The target is a CdiI immunity protein domain-containing protein from Microbacterium, and the sequence used here may cover just one domain of it. The site of interest combines loops and helices, with a mix of hydrophobic, polar and charged side chains.

Target sequence: MTSDAVLSDAVFRYVGLDVSPLPGRHPERIQSSEERAEVEGIIARLDAVEPDETADDLFDWAEREVDRLLATGPDLNAQAREALVSLLSFTWR

The starting design, a 67-residue minibinder with no reliably predicted position on the target, is: MDEIRAKVNELAEGLERSGGNAERAMEILHSRMVFLGYDEDDVREVVDEAIEEYEPIDRARRAARAA

The predicted pose of the binder on its target:
């Protein structure tokens, strides 16, 4: 069982924003296999979001999609939320 | 300064493919680079140059969508 605080830290480390200004995918930075599986599940849901080619602002779009995803999932802190937003908006294409 | 330019260029290339709002993306990058310990004035200089370079492109894209 993973707490929201522990999960938030794992998401932030997965995306790598503690060491890079650009988001990435670093499952190796999560030591616990349980935490890694939970984070990768979140990432898989994020990866399923289809790009909106008509969006005027990718970050507004990404914020809406991440907020929708998190509304039915774990309560991640702001740092982890921003990491997911960055990952979604950056990997748009 | 070379690292700053490299990261800004990497973001700009992604934005060209995606068509996203360059100004907002560059300001977020500025905040992240300053958080990571880069010189705020150096980052600001590079970010502002990138925003000015991409602003006409973003404006044209928005006008085309509105039409």
């Amino acid at each position: 069982m993973t707490s929201d605080a522990v999960l938030s830290d794992a998401v932030f480390r997965y995306v790598g924003l503690d060491v890079s200004p650009l988001p990435g995918r670093h499952p190796e930075r999560i030591q616990s296999s349980e935490e890694r599986a939970e984070v990768e599940g979140i990432i898989a849901r994020l990866d399923a979001v289809e790009p909106d080619e008509t969006a005027d602002d990718l970050f507004d779009w990404a914020e809406r999609e991440v907020d929708r995803l998190l509304a039915t999932g774990p309560d991640l802190n702001a740092q982890a939320r921003e990491a997911l937003v960055s990952l979604l908006s950056f990997t748009w294409r | 300064m070379d690292e700053i330019r490299a990261k800004v260029n990497e973001l700009a290339e992604g934005l060209e493919r995606s068509g996203g709002n360059a100004e907002r993306a560059m300001e977020i990058l500025h905040s992240r680079m300053v958080f990571l310990g880069y010189d705020e004035d150096d980052v600001r200089e590079v970010v502002d140059e990138a925003i000015e370079e991409y602003e006409p492109i973003d404006r044209a894209r928005r006008a085309a969508r509105a039409a």

All structures and binding effects described here are computed, not measured. Each round makes several substitutions in the template, the best binder design so far, and is compared with it.

Round 1 makes Lys7→Leu, Arg32→Asn, Leu36→Lys and Arg65→Leu, and predicted affinity decreases. The substitutions span all three helices and reduce positive charge. Neither version docks convincingly, so contacts cannot explain the decline.

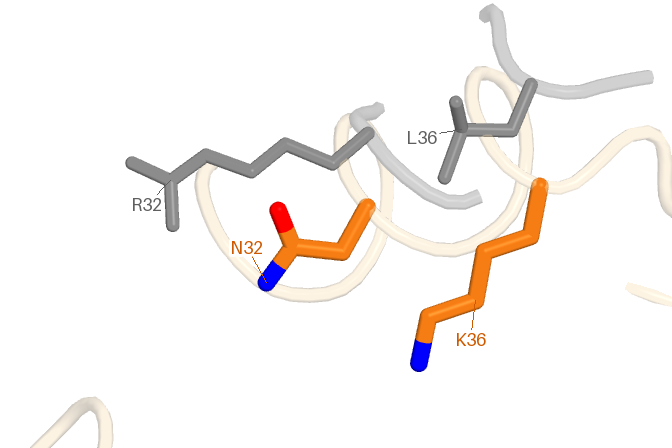
Leu36→Lys and Arg32→Asn, with the old binder overlaid on the new pose, old side chains gray and new ones orange; target residues, blue elsewhere, are too distant to draw. Only one of the repeated predictions is pictured each time, with dashes for its possible hydrogen bonds; the text follows the consensus of the predictions, so the two can differ.

Round 2 tries Gly19→Leu, His30→Phe, Met33→Leu and Asp39→Ser, and predicted affinity is about the same. Helix 2 becomes more hydrophobic, yet the binder still finds no definite position. The starting design remains the template.

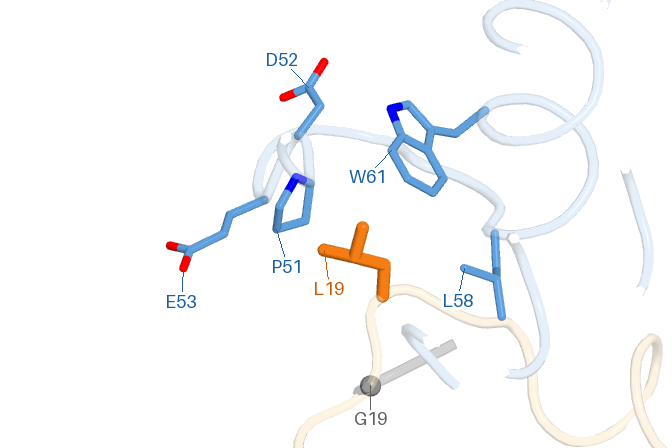
Gly19→Leu near target Pro51, Glu53, Leu58 and Trp61, with the old binder overlaid on the new pose.

Round 3 combines Lys7→Phe, Arg17→Gly and Asn21→Asp, a set predicted to be tolerated, with no clear gain. Phe7, in helix 1, rests against target Pro21 and Leu22, a natural pairing of aromatic ring and nonpolar loop. The other two new residues make no lasting contact, and the template stays.

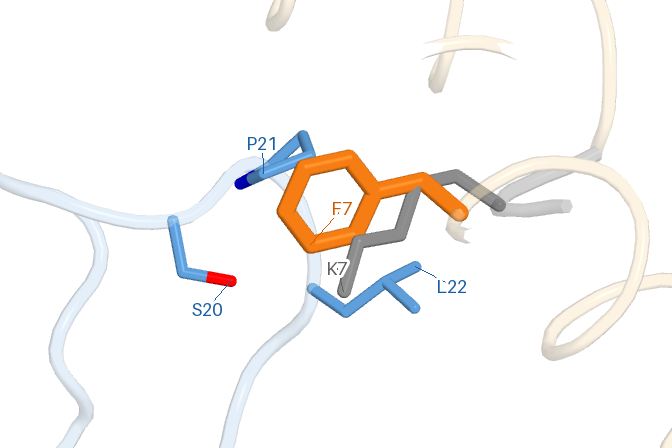
Lys7→Phe beside target Ser20, Pro21 and Leu22.

Round 4 introduces Lys7→Tyr, Glu13→Asp, Glu16→Gln and Gly19→Leu, giving a better predicted binder that becomes the template. Where the starting design had no settled position, Tyr7 now lies against target Pro21 and Leu22. It alone among the new residues touches the target steadily, but Phe7 reached the same patch without a gain, so the ring cannot take sole credit.

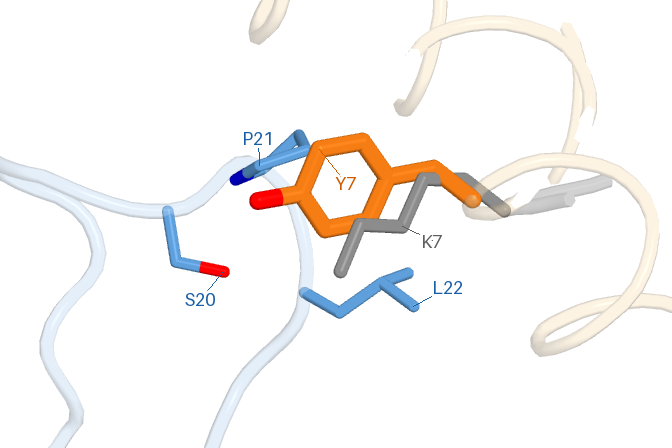
Lys7→Tyr beside target Ser20, Pro21 and Leu22.

Round 5 makes Tyr7→Val, Ser18→Arg, Met33→Phe and Leu36→Met, and predicted affinity is lower. In the template, Tyr7, Met33 and Leu36 together cover the target loop from Val19 to Leu22, while Ser18 grazes target Leu58. The variant has no reliable placement. Valine may be too short to replace the ring, or Phe33 too bulky beside target Pro21.

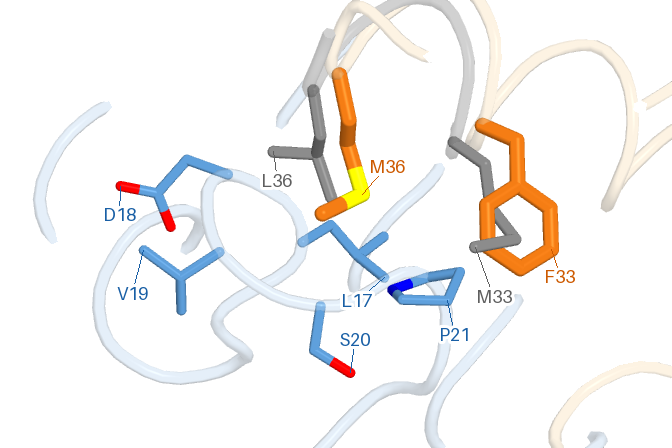
Leu36→Met and Met33→Phe along target residues Leu17 to Pro21.

Round 6 tests Glu10→His, Ile28→Val and Leu29→Arg, and the result is expected to be a much weaker binder. Template Glu10 touches target Leu22 and hydrogen-bonds through its backbone to target Arg93. Binder Ile28 meets target Phe59, and Leu29 meets target Pro21 and Leu22. Docking now becomes uncertain, plausibly because arginine brings a charge onto a hydrophobic patch.

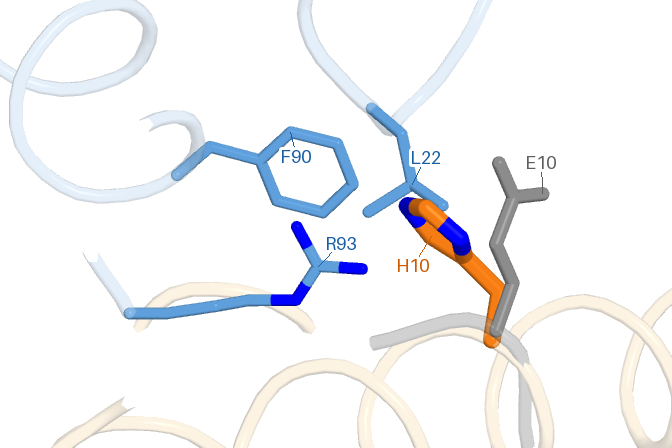
Glu10→His near target Leu22, Phe90 and Arg93, with the variant overlaid on the template's pose.

Round 7 brings Gly14→Asp, Leu15→Asp and Arg32→Glu, together predicted to be very damaging. Template Arg32 lies against target Leu17 and Pro21 and forms a salt bridge with target Glu82, which glutamate would probably repel. Binder loop positions 14 and 15 previously brushed target Arg93, but placing acids near that positive charge does not preserve a defined complex.

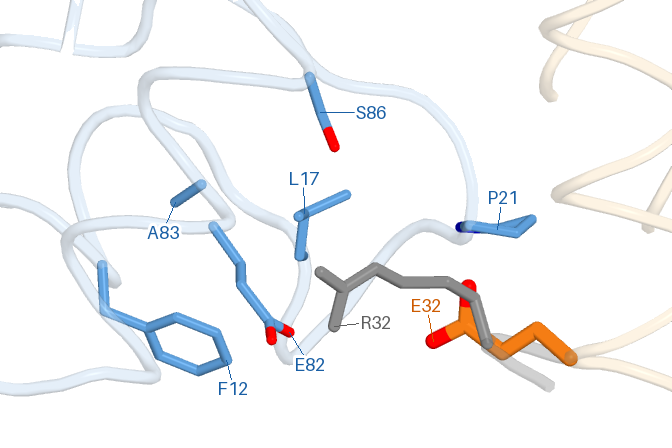
Arg32→Glu among target Leu17, Pro21, Glu82 and Ser86.

Round 8 makes Tyr7→Phe, Leu15→Phe and Arg32→Lys, and predicted affinity increases greatly. Phe7 keeps the contacts with target Pro21 and Leu22. Phe15 presses against target Arg93, which leucine only grazed, and aromatic faces generally suit arginine's flat, charged group. Lys32 gives up target Leu17 and Glu82, retains Pro21 and hydrogen-bonds to Ser86.

Elsewhere, binder Arg17 gains packing and a backbone-to-backbone hydrogen bond with target Arg93, and binder Asn21 bonds to the backbone of target Asp56. A better seated loop is a reasonable explanation, although no substitution is isolated. This design becomes the template.

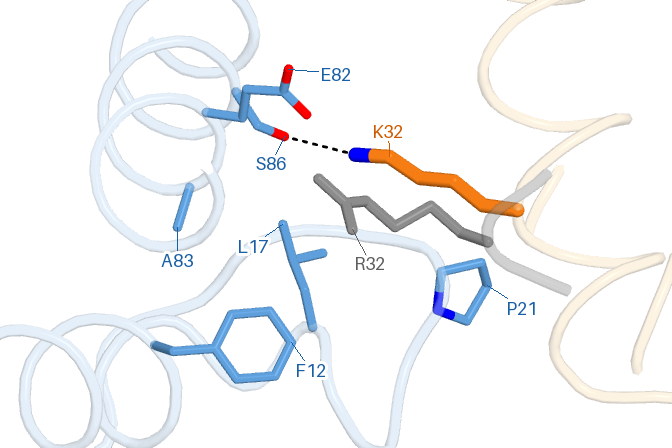
Arg32→Lys among target Leu17, Pro21, Glu82 and Ser86.

Round 9 tries Glu10→Gln, Arg24→Gln and Lys32→His, yielding a far poorer predicted binder. Template Arg24 forms salt bridges with target Asp57 and Asp60 and leans on Phe59, whereas neutral Gln24 offers only a hydrogen bond to Asp57. His32 trades target Ser86 for Leu17 and a bond to the Pro21 backbone. Binder positions 10, 13 and 16 also lose their backbone bonds to target Arg93, so the cost may be spread widely.

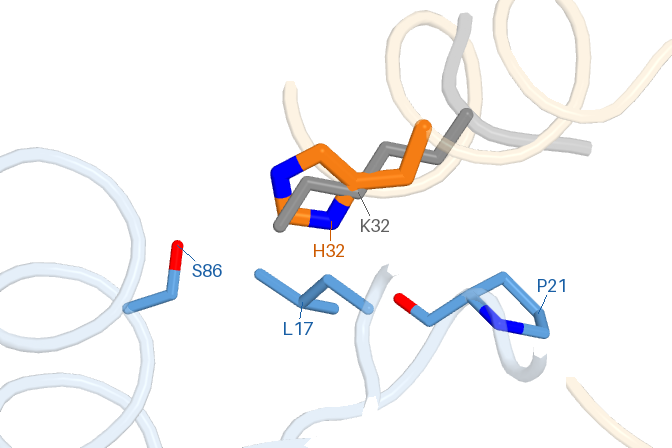
Lys32→His beside target Leu17, Pro21 and Ser86.

Round 10 combines Phe7→Ala, Arg24→Gln, Ala25→Asn and Lys32→Leu, and predicted affinity decreases sharply. The set removes the ring on target Pro21 and Leu22, the charge facing the target's aspartates and the group bonded to its Ser86. It also puts a larger, polar residue where Ala25 fits against target Phe59. Any of these could explain why no convincing complex remains.

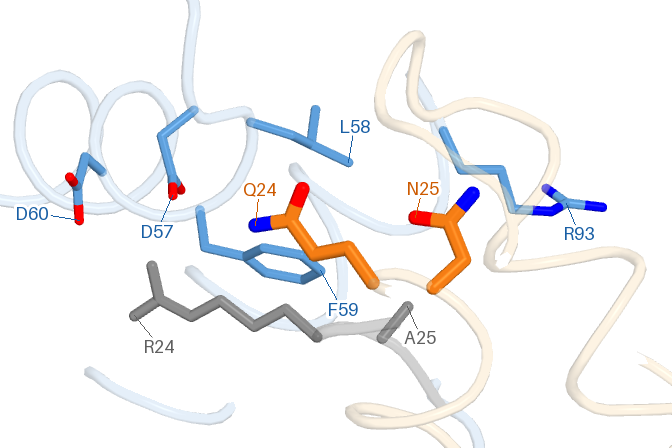
Arg24→Gln and Ala25→Asn near target Asp57, Phe59 and Asp60, with the variant overlaid on the template's pose.

Round 11 introduces Phe7→Tyr, Arg24→Lys and Lys32→Arg, and predicted affinity is much lower. Local changes are modest: Tyr7 keeps the same partners, Lys24 holds target Asp57 and Phe59 but loses Asp60, and Arg32 adds target Leu17. Further away, binder Asp13 and Gln16 lose their backbone bonds to target Arg93. That loosening may outweigh new contacts with target Trp92 and Glu53.

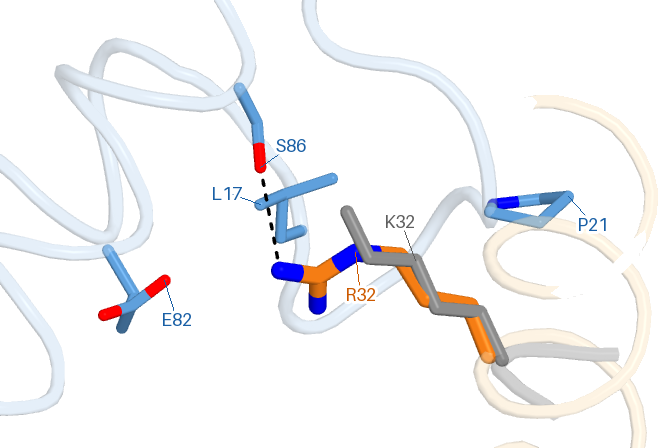
Lys32→Arg beside target Leu17, Pro21, Glu82 and Ser86.

Round 12 tests Phe7→Trp, Glu10→Arg and Asn21→His, a set predicted to be highly damaging. Trp7 and Arg10 keep their predecessors' packing partners. Binder His21 touches target Leu58 and Phe59 but lacks asparagine's bonds to the backbone of target Asp56 and Leu58. Bonds from binder positions 10 and 13 to target Arg93, and from Lys32 to target Ser86, also vanish. Packing apparently cannot make up for these polar links.

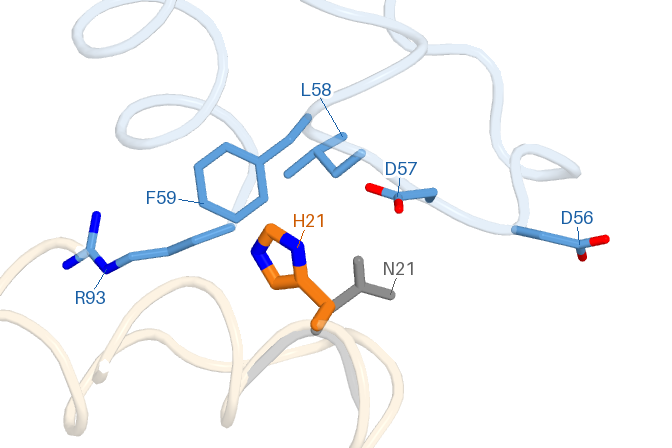
Asn21→His near target Asp56, Leu58, Phe59 and Arg93.

Round 13 makes Phe15→Asn, Arg24→Glu, Ala25→Leu and Leu29→Ile, and the variant is expected to be a far weaker binder. It has no dependable placement. Likely causes include losing the ring on target Arg93 and pointing an acid at target Asp57 and Asp60. Binder Leu25 may also crowd target Phe59, while Ile29 reshapes the surface offered to target Pro21 and Leu22.

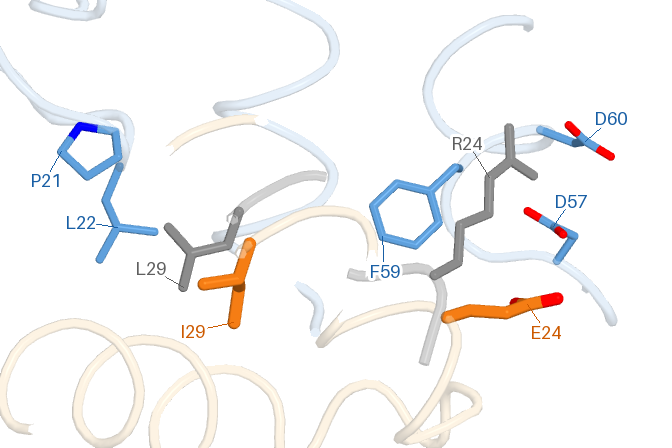
Arg24→Glu and Leu29→Ile near target Pro21, Leu22, Asp57 and Asp60, with the variant overlaid on the template's pose.

Round 14 brings Phe15→Pro, Arg24→Met and Leu29→Glu, producing a much poorer predicted binder. Docking is again unresolved. Proline removes the aromatic partner of target Arg93 and may distort the binder's loop, methionine cannot form salt bridges, and glutamate is probably ill suited to target Pro21 and Leu22.

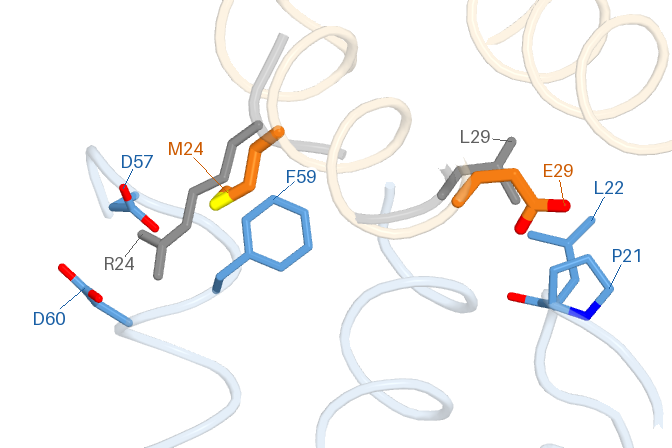
Arg24→Met and Leu29→Glu near target Pro21, Leu22, Asp57 and Phe59, with the variant overlaid on the template's pose.

Round 15 tries Gly20→Pro, Arg24→Lys and Lys32→Arg, and predicted affinity is higher, making this the template. Arg32 retains target Pro21 and Ser86 while adding Leu17 and a hydrogen bond to the Pro21 backbone. Lys24 stays on target Phe59 without the salt bridges, so these appear dispensable here. Pro20 makes no steady contact but may stiffen the start of helix 2.

Round 11 shared the substitutions at 24 and 32, so the opposite outcomes trace to having Pro20, keeping Phe7, or both. Substitutions from a losing set can deserve another look.

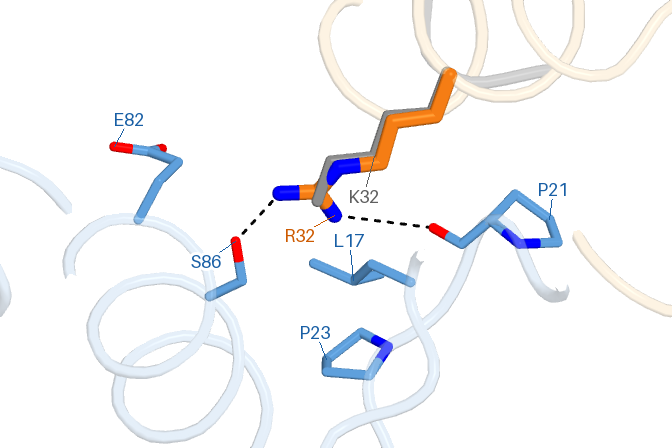
Lys32→Arg among target Leu17, Pro21, Pro23, Glu82 and Ser86.

Round 16 combines Leu11→Gly, Phe15→Met and Arg32→Ile, and predicted affinity decreases steeply. Template Leu11 nestles against target Leu22 and Phe90, whereas glycine only skims Pro21 and Leu22. Met15 leaves target Arg93, and Ile32 meets target Phe12 and Leu17 without arginine's hydrogen bonds. The binder shifts on the target, probably because several anchors disappear together.

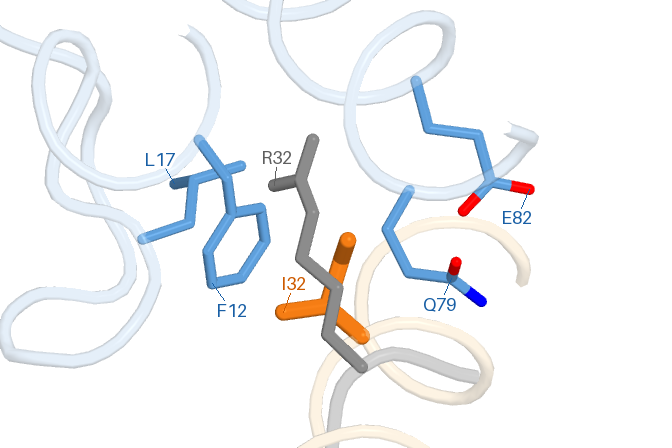
Arg32→Ile near target Phe12, Leu17, Gln79 and Glu82, with the old binder overlaid on the new pose.

The best design overall comes from round 15. It has a confidently modelled interface and is expected to be a much stronger binder than the starting design. It carries Lys7→Phe, Glu13→Asp, Leu15→Phe, Glu16→Gln, Gly19→Leu, Gly20→Pro and Arg24→Lys, with the original Arg32 restored.

Final sequence: MDEIRAFVNELADGFQRSLPNAEKAMEILHSRMVFLGYDEDDVREVVDEAIEEYEPIDRARRAARAA

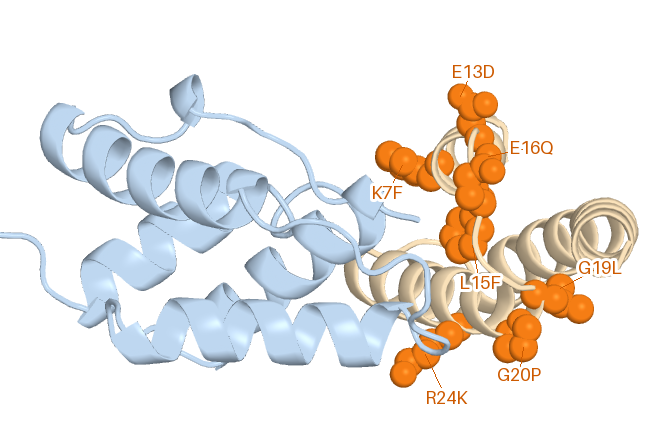
The final complex, with the target pale blue, the binder pale orange and side chains that differ from the start as orange spheres.

Against this target, the predictions favor hydrophobic cover for its Pro21 and Leu22, supplied by binder Phe7, Leu11, Leu29, Met33 and Leu36. They also favor surrounding target Arg93 with an aromatic ring at binder position 15 and backbone hydrogen bonds from positions 10, 11, 13, 16 and 17. On helix 2, they prefer Asn21 for bonding to the target backbone, and lysine or arginine at 24, small Ala25 and nonpolar Ile28 around target Phe59. Position 32 does best as a long, positive hydrogen-bond donor that reaches target Ser86.

Since every round changes several residues, the warnings are inferences. The predictions disfavor small side chains at binder positions 7 and 11, loss of the ring at 15, charge at 29, acidic or neutral residues at 24 and 32, and even conservative combinations that loosen the backbone's hold on target Arg93.